# Nanobody recognition of a Bacteroidota host attachment protein

The target is a host attachment protein from Bacteroidota, or possibly one domain of it.

Target sequence: MRKNIGIWIDTKQAFIIKVTNNNHSIKKIESNIETRERVPGESKKYGRFGGQYMTFEKNKLNRRNIQTKKFFKQLLKEIINCDNVVLFGPSKMKKLFKKEIKSNMLVKDKLIGVYKSELLTENQLIAWVKDFYNKTTL

Starting nanobody, numbered sequentially along the chain: EVQLVESGGGLVQPGRSLTLSCAASGFKTFVSYVGWYRQAPGKQRELVAAIDFFGIKYADSVKGRFTISRDNAKNSIYLQMNSLRPEDTALYYCAAGVDPDEDDLYWGQGTQVTVSS

Computed backbone of the complex, before any changes:
Amino acid sequence: MRKNIGIWIDTKQAFIIKVTNNNHSIKKIESNIETRERVPGESKKYGRFGGQYMTFEKNKLNRRNIQTKKFFKQLLKEIINCDNVVLFGPSKMKKLFKKEIKSNMLVKDKLIGVYKSELLTENQLIAWVKDFYNKTTL
Amino acid sequence: EVQLVESGGGLVQPGRSLTLSCAASGFKTFVSYVGWYRQAPGKQRELVAAIDFFGIKYADSVKGRFTISRDNAKNSIYLQMNSLRPEDTALYYCAAGVDPDEDDLYWGQGTQVTVSS
């Protein structure tokens, strides 16, 4: 029995849709990536010198990178035992995760497609993934 | 090792037909995007035709004259080119991958099509 997975992904979350011939499941994973803008007062400790502002932005980028890698590590655990995975979603996040998959020798050959998609209802996400795998004749 | 090998190019007169073939090997699993691209001298490479999950797409300049097809059993991609014109003269490339991002596609070496009297 083939273990086919679709992953809808954006910056805030991913939905993991698993389908077989007779069954499906859907699971949500939160990214926990910081996207909130800082309030103006938070940067005064560092903002009195131009170099300190650049250090603050570098540290913020580093935190987001760490959070993104942690999120991708969770997603990789969901696909390690599958046969095929398709990615879809509205943002650059699917392209970033594509790169993560392609750099992992255990999973790189499982990826079969990457497509743009806005957020759908859970039933629509399941239907999208079922339709994809029915049309690709795996 | 993934390889794409094009064949079927050549010199033909205007109005004639050619079929290009692309033999794919080394893919461990199905990839959902395949396409034909072309590059004329001094021009940028352009998409001619592609197949993906949503269907088939053609460049406006070839609609009604060219037909892309895919035979998964033979791991082959085809381009039927009818009513060829001098402006179709180009090096034609087969490409395949998970999406149309050209930096992530596998590419063949190309087959030359020359349409001239």

All structures described here, and all gains and losses in binding, are computational estimates rather than measurements.

## 1. P100T + D101E

P100T + D101E is flagged for a large predicted loss of affinity. In the binder's CDR3, P100 has no stable contact with the target, while D101 forms a salt bridge with target K98. The variant cannot be placed reliably on the target. Glutamate keeps the charge, so its extra length or the loss of proline's rigidity may be responsible. The starting design is retained.

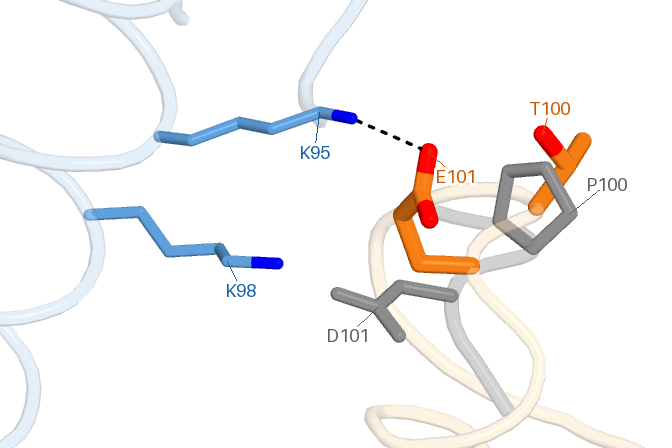
P100T + D101E, with old side chains in gray, new ones in orange, and target K95 and K98 in blue. Only one of the repeated predictions is pictured each time, with dashes for its possible hydrogen bonds; only those that persist from model to model count as bonds in the text.

## 2. S32P

Judged against the best design so far, S32P confers greatly diminished predicted binding. In CDR1, S32 hydrogen-bonds to the target's I112 backbone and to Y115, and rests against target F132. The proline variant yields no dependable complex. Proline lacks both a hydroxyl and a backbone NH, so it probably cannot sustain this network.

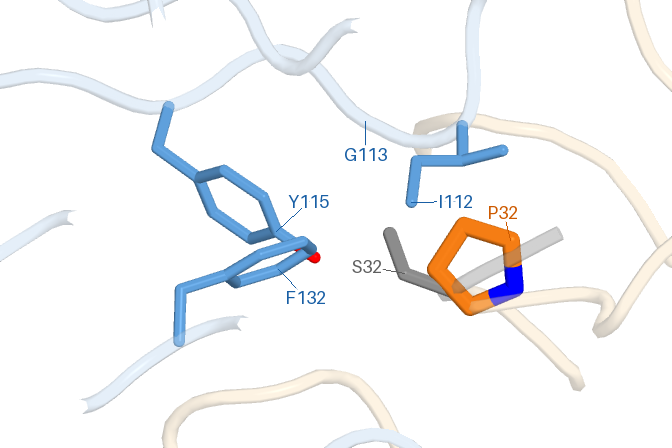
S32P beside target I112, G113, Y115 and F132.

## 3. T29S + F54E

With T29S + F54E, the binder's predicted affinity rises. In CDR1, serine keeps threonine's hydrogen bond to target N84 but gives up its contact with target I112. In CDR2, glutamate lies against target Y115, as phenylalanine did. These contacts do not explain the gain, and neither substitution can be credited alone. Both are carried forward.

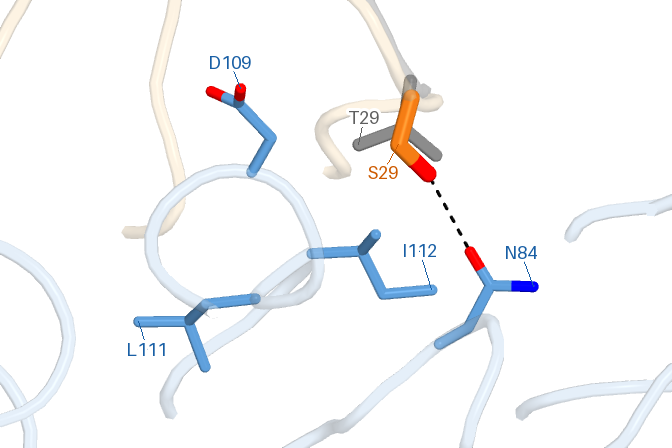
T29S near target N84, D109, L111 and I112.

## 4. E54W

The prediction for E54W is a large loss of affinity. Binder E54 lies against target Y115, but with tryptophan there, no binding arrangement emerges with confidence. Since the starting design accommodates phenylalanine, the bulk or shape of the indole is a likelier obstacle than aromatic character.

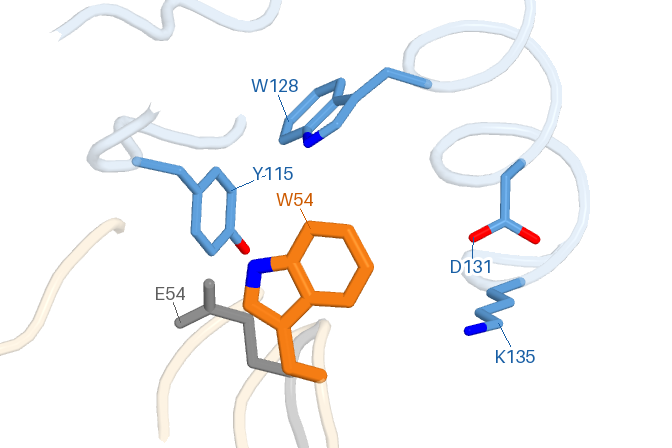
E54W with target Y115, W128, D131 and K135.

## 5. F30S + V98L

Compared with the best design so far, F30S + V98L is predicted to bind far more weakly. Binder F30 contacts target T136 and L138. Binder V98 nestles against the target stretch from L111 to V114, pairing backbone to backbone with V114. The variant's position on the target is uncertain. Leucine may disturb that close fit, but its effect cannot be separated from the loss of the phenyl ring.

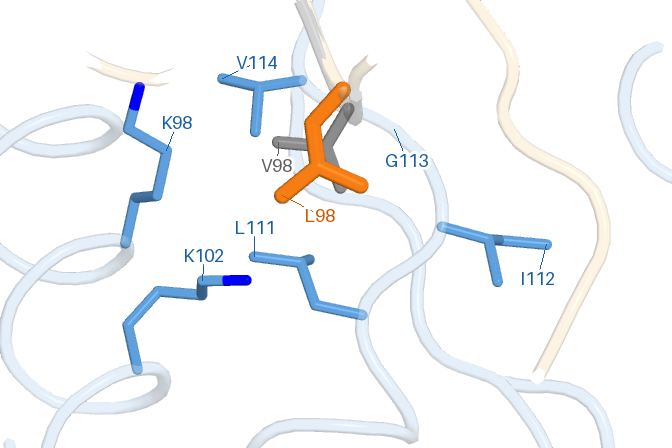
V98L with target K98, K102 and L111 through V114.

## 6. D104G

When the binder carries D104G, its computed affinity falls steeply. D104 in CDR3 forms a salt bridge with target K98, and the glycine variant has no convincing bound structure. Removing the carboxylate presumably weakens attraction to the lysine, and glycine may also loosen the loop.

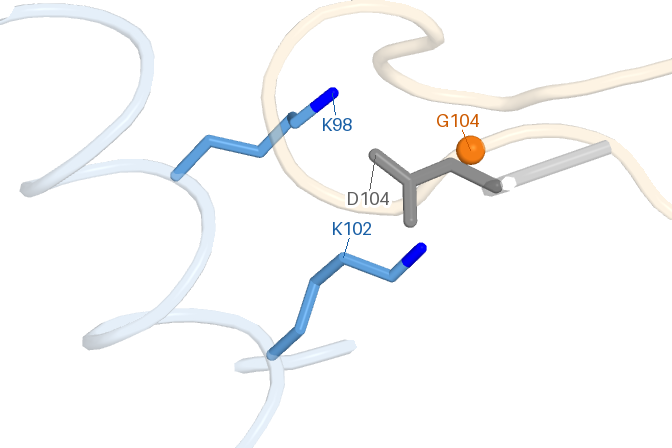
D104G laid onto the earlier design's pose, near target K98 and K102.

## 7. S32P + D104E

S32P + D104E is flagged for a severe drop in predicted affinity. Binder P32 touches target F132 and T136 but lacks serine's hydrogen bonds to target I112 and Y115. Binder E104 does not maintain the salt bridge to target K98.

The nanobody shifts, with CDR1 picking up target R2, N4 and L138 while binder D52 loses its contact with Y115 and binder F53 its hydrogen bond to that residue. S32P already fares badly alone, so the cost of D104E is unclear.

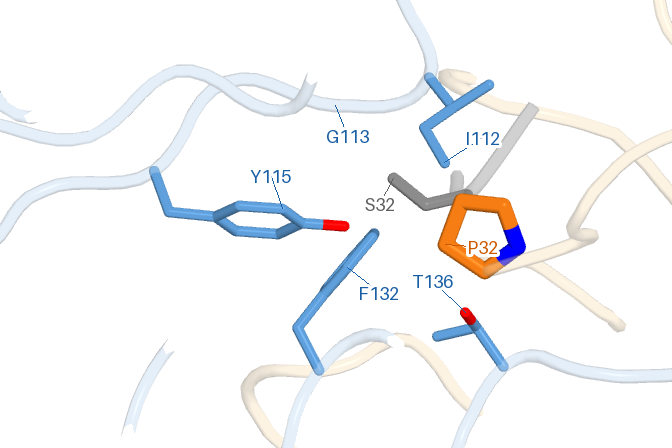
S32P among target I112, G113, Y115, F132 and T136.

## 8. D99G

Relative to the best design so far, D99G confers diminished predicted binding. D99 in CDR3 pairs with target K98 and leans on target V114, whereas glycine only grazes V114. Binder D101 gains a salt bridge to target K95, but binder F53 loses its hydrogen bond to target Y115 and its contact with target D131. The rearrangement apparently fails to make up for the missing aspartate.

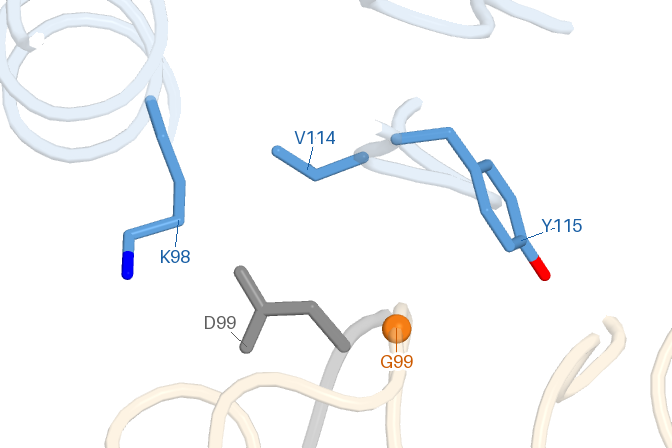
D99G near target K98, V114 and Y115.

## 9. F53W

With F53W, modelled affinity falls. F53 in CDR2 sits among target Y115, W128, D131, F132 and K135. Tryptophan keeps most of these neighbours but loses K135 and the backbone hydrogen bond to Y115. Although some contacts form elsewhere, binder E54 and V98 lose their packing on target Y115 and V114, respectively. The larger ring seems to fit only by unsettling its surroundings.

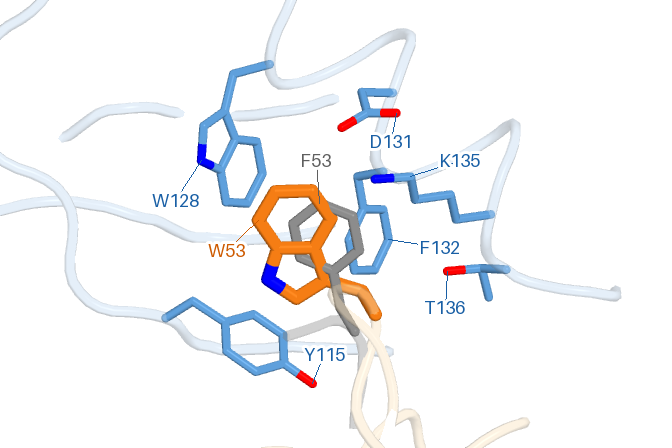
F53W among target Y115, W128, D131, F132 and K135.

## 10. D99Y

The forecast for D99Y is a large loss of affinity. The substitution removes the carboxylate that pairs with target K98 and introduces a bulky ring where aspartate met target V114. No trustworthy complex results. The penalty exceeds that of glycine, suggesting that crowding adds to the cost of the lost charge.

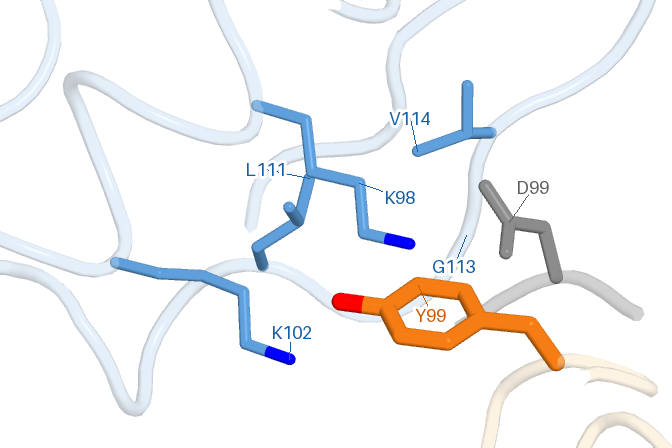
D99Y with target K98, K102, L111, G113 and V114.

## 11. F30V

Judged against the best design so far, F30V confers improved predicted binding. The CDR1 phenylalanine rests on target T136 and L138, while valine only brushes target I112 and T136. Reduced contact does not itself explain the gain, though a smaller side chain may let the loop settle more comfortably. F30V is carried forward alongside T29S + F54E.

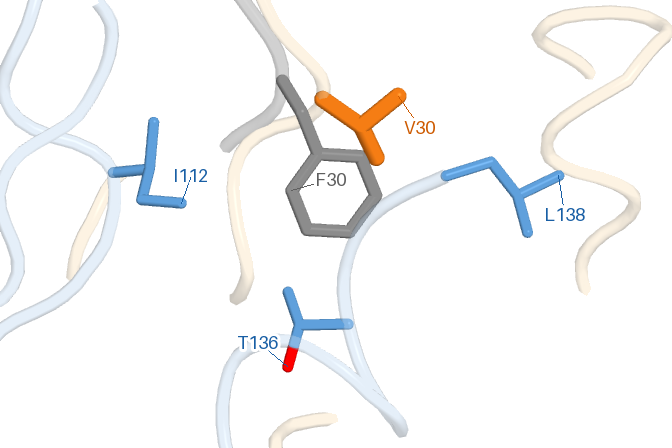
F30V near target I112, T136 and L138.

## 12. E54Y

Once E54Y is introduced, the binder's expected affinity rises. Tyrosine preserves the contact with target Y115, adds packing against target W128, and hydrogen-bonds to both W128 and the backbone of target K116. A single ring with a polar tip appears to suit this aromatic patch, offering more surface than glutamate with less bulk than tryptophan. E54Y is carried forward.

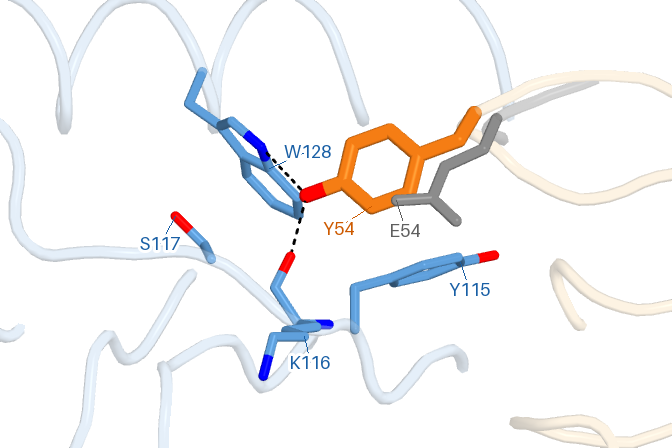
E54Y with target Y115, K116, S117 and W128.

## 13. D52M

D52M is flagged for a sharp decline in predicted affinity. D52 in CDR2 sits against target Y115, which methionine scarcely reaches. Nearby, binder Y54 loses both its packing and its hydrogen bond with target W128. Aspartate may therefore help hold the loop in a shape that presents its aromatic residues to the target.

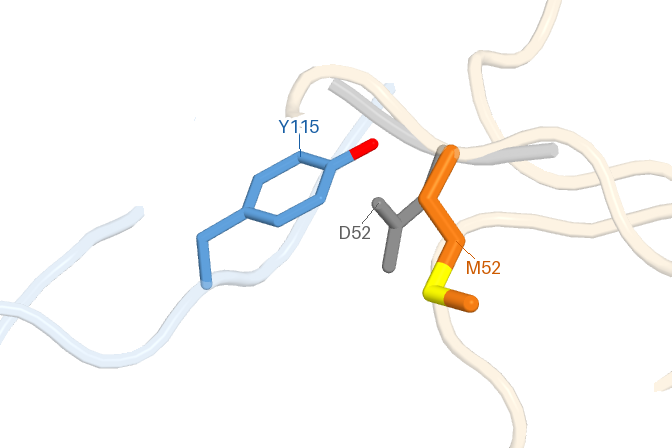
D52M beside target Y115.

## 14. D52S + D99S

Set against the best design so far, D52S + D99S gives much weaker computed binding. Binder S52 and S99 make only glancing contact with target Y115 and V114, respectively, and the salt bridge from position 99 to target K98 disappears. Binder D101 also switches from K98 to target K95. Serine seems a poor stand-in for aspartate, although the share of each substitution is unresolved.

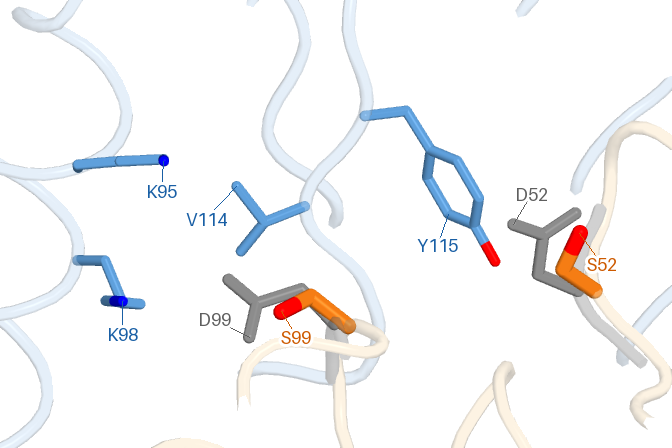
D52S + D99S with target K95, K98, V114 and Y115.

## 15. S32H + D52T

With S32H + D52T, predicted affinity falls a long way. Binder S32 and D52 both contact target Y115, and S32 also bonds to the backbone of target I112. The variant's binding mode is too uncertain to interpret. Histidine may be too large for serine's place, and threonine may alter CDR2, but neither effect is isolated.

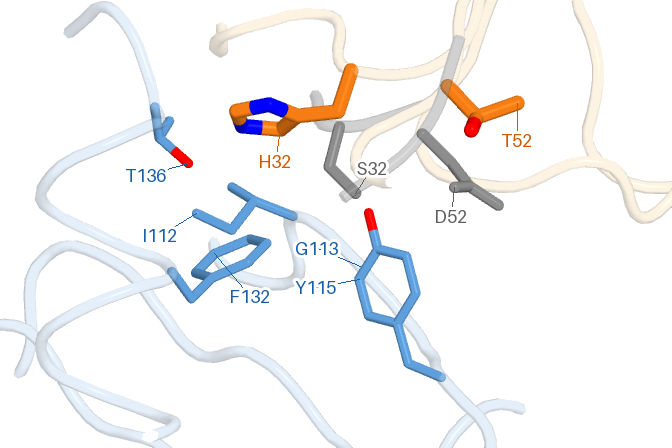
S32H + D52T near target I112, G113, Y115, F132 and T136.

## 16. D52M + Y54V

The estimate for D52M + Y54V is a large loss of affinity. Both new side chains merely skim target Y115, and valine lacks tyrosine's interactions with target W128 and K116. Salt bridges from binder K28 to target D109 and from binder D101 to target K98 also vanish. Because D52M is costly by itself, valine's contribution remains uncertain.

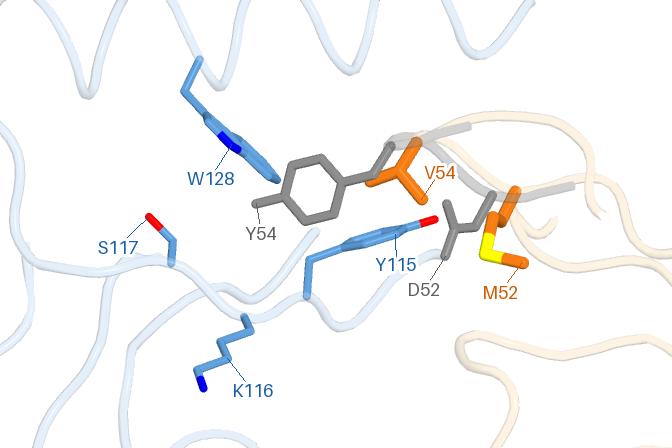
D52M + Y54V with target Y115, K116, S117 and W128.

## 17. D52I

Compared with the best design so far, D52I confers far poorer predicted binding. Isoleucine retains little of aspartate's contact with target Y115. Binder F53 loses its backbone hydrogen bond to Y115, and binder Y54 loses its bonds to target K116 and W128. As with methionine, the disruption spreads along CDR2, which supports a structural role for D52.

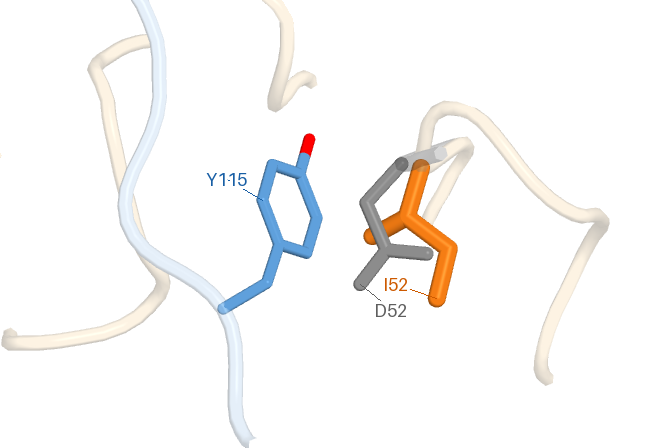
D52I beside target Y115.

## The best design and what the target favors

The best design overall is variant 12, which differs from the start by T29S + F30V + F54Y. It is predicted to bind far better than the starting nanobody, and its interface is modelled with confidence.

Final sequence: EVQLVESGGGLVQPGRSLTLSCAASGFKSVVSYVGWYRQAPGKQRELVAAIDFYGIKYADSVKGRFTISRDNAKNSIYLQMNSLRPEDTALYYCAAGVDPDEDDLYWGQGTQVTVSS

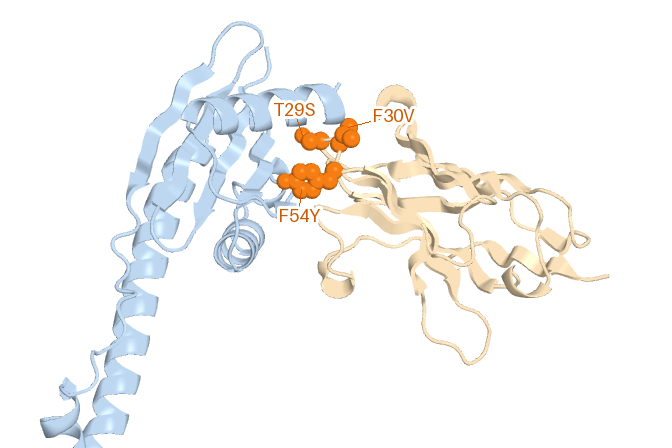
The whole final complex, with the target in pale blue, the binder in pale orange and the side chains changed by T29S + F30V + F54Y as orange spheres.

The predictions favor a binder that hydrogen-bonds to the target backbone at I112 and V114. Binder S32 and V98 make these bonds, and their close fit appears to call for a small polar side chain at 32 and a compact hydrophobic one at 98. Elsewhere in CDR1, binder K28 pairs with target D109, binder S29 bonds to target N84, and valine is preferred to phenylalanine at 30.

Against the target's aromatic patch of Y115, W128 and F132, the favored CDR2 has aspartate at 52, phenylalanine at 53 and tyrosine at 54. Target K98 is best met by an acidic CDR3, with binder D99, D101 and D104 gathered around it and D104 also reaching target K102.

The predictions argue against proline at binder position 32, tryptophan at 53 or 54, hydrophobic replacements for D52, and removal of the charge at 99 or 104. On this surface they favor side chains that add contacts while leaving the neighbouring hydrogen bonds and salt bridges in place.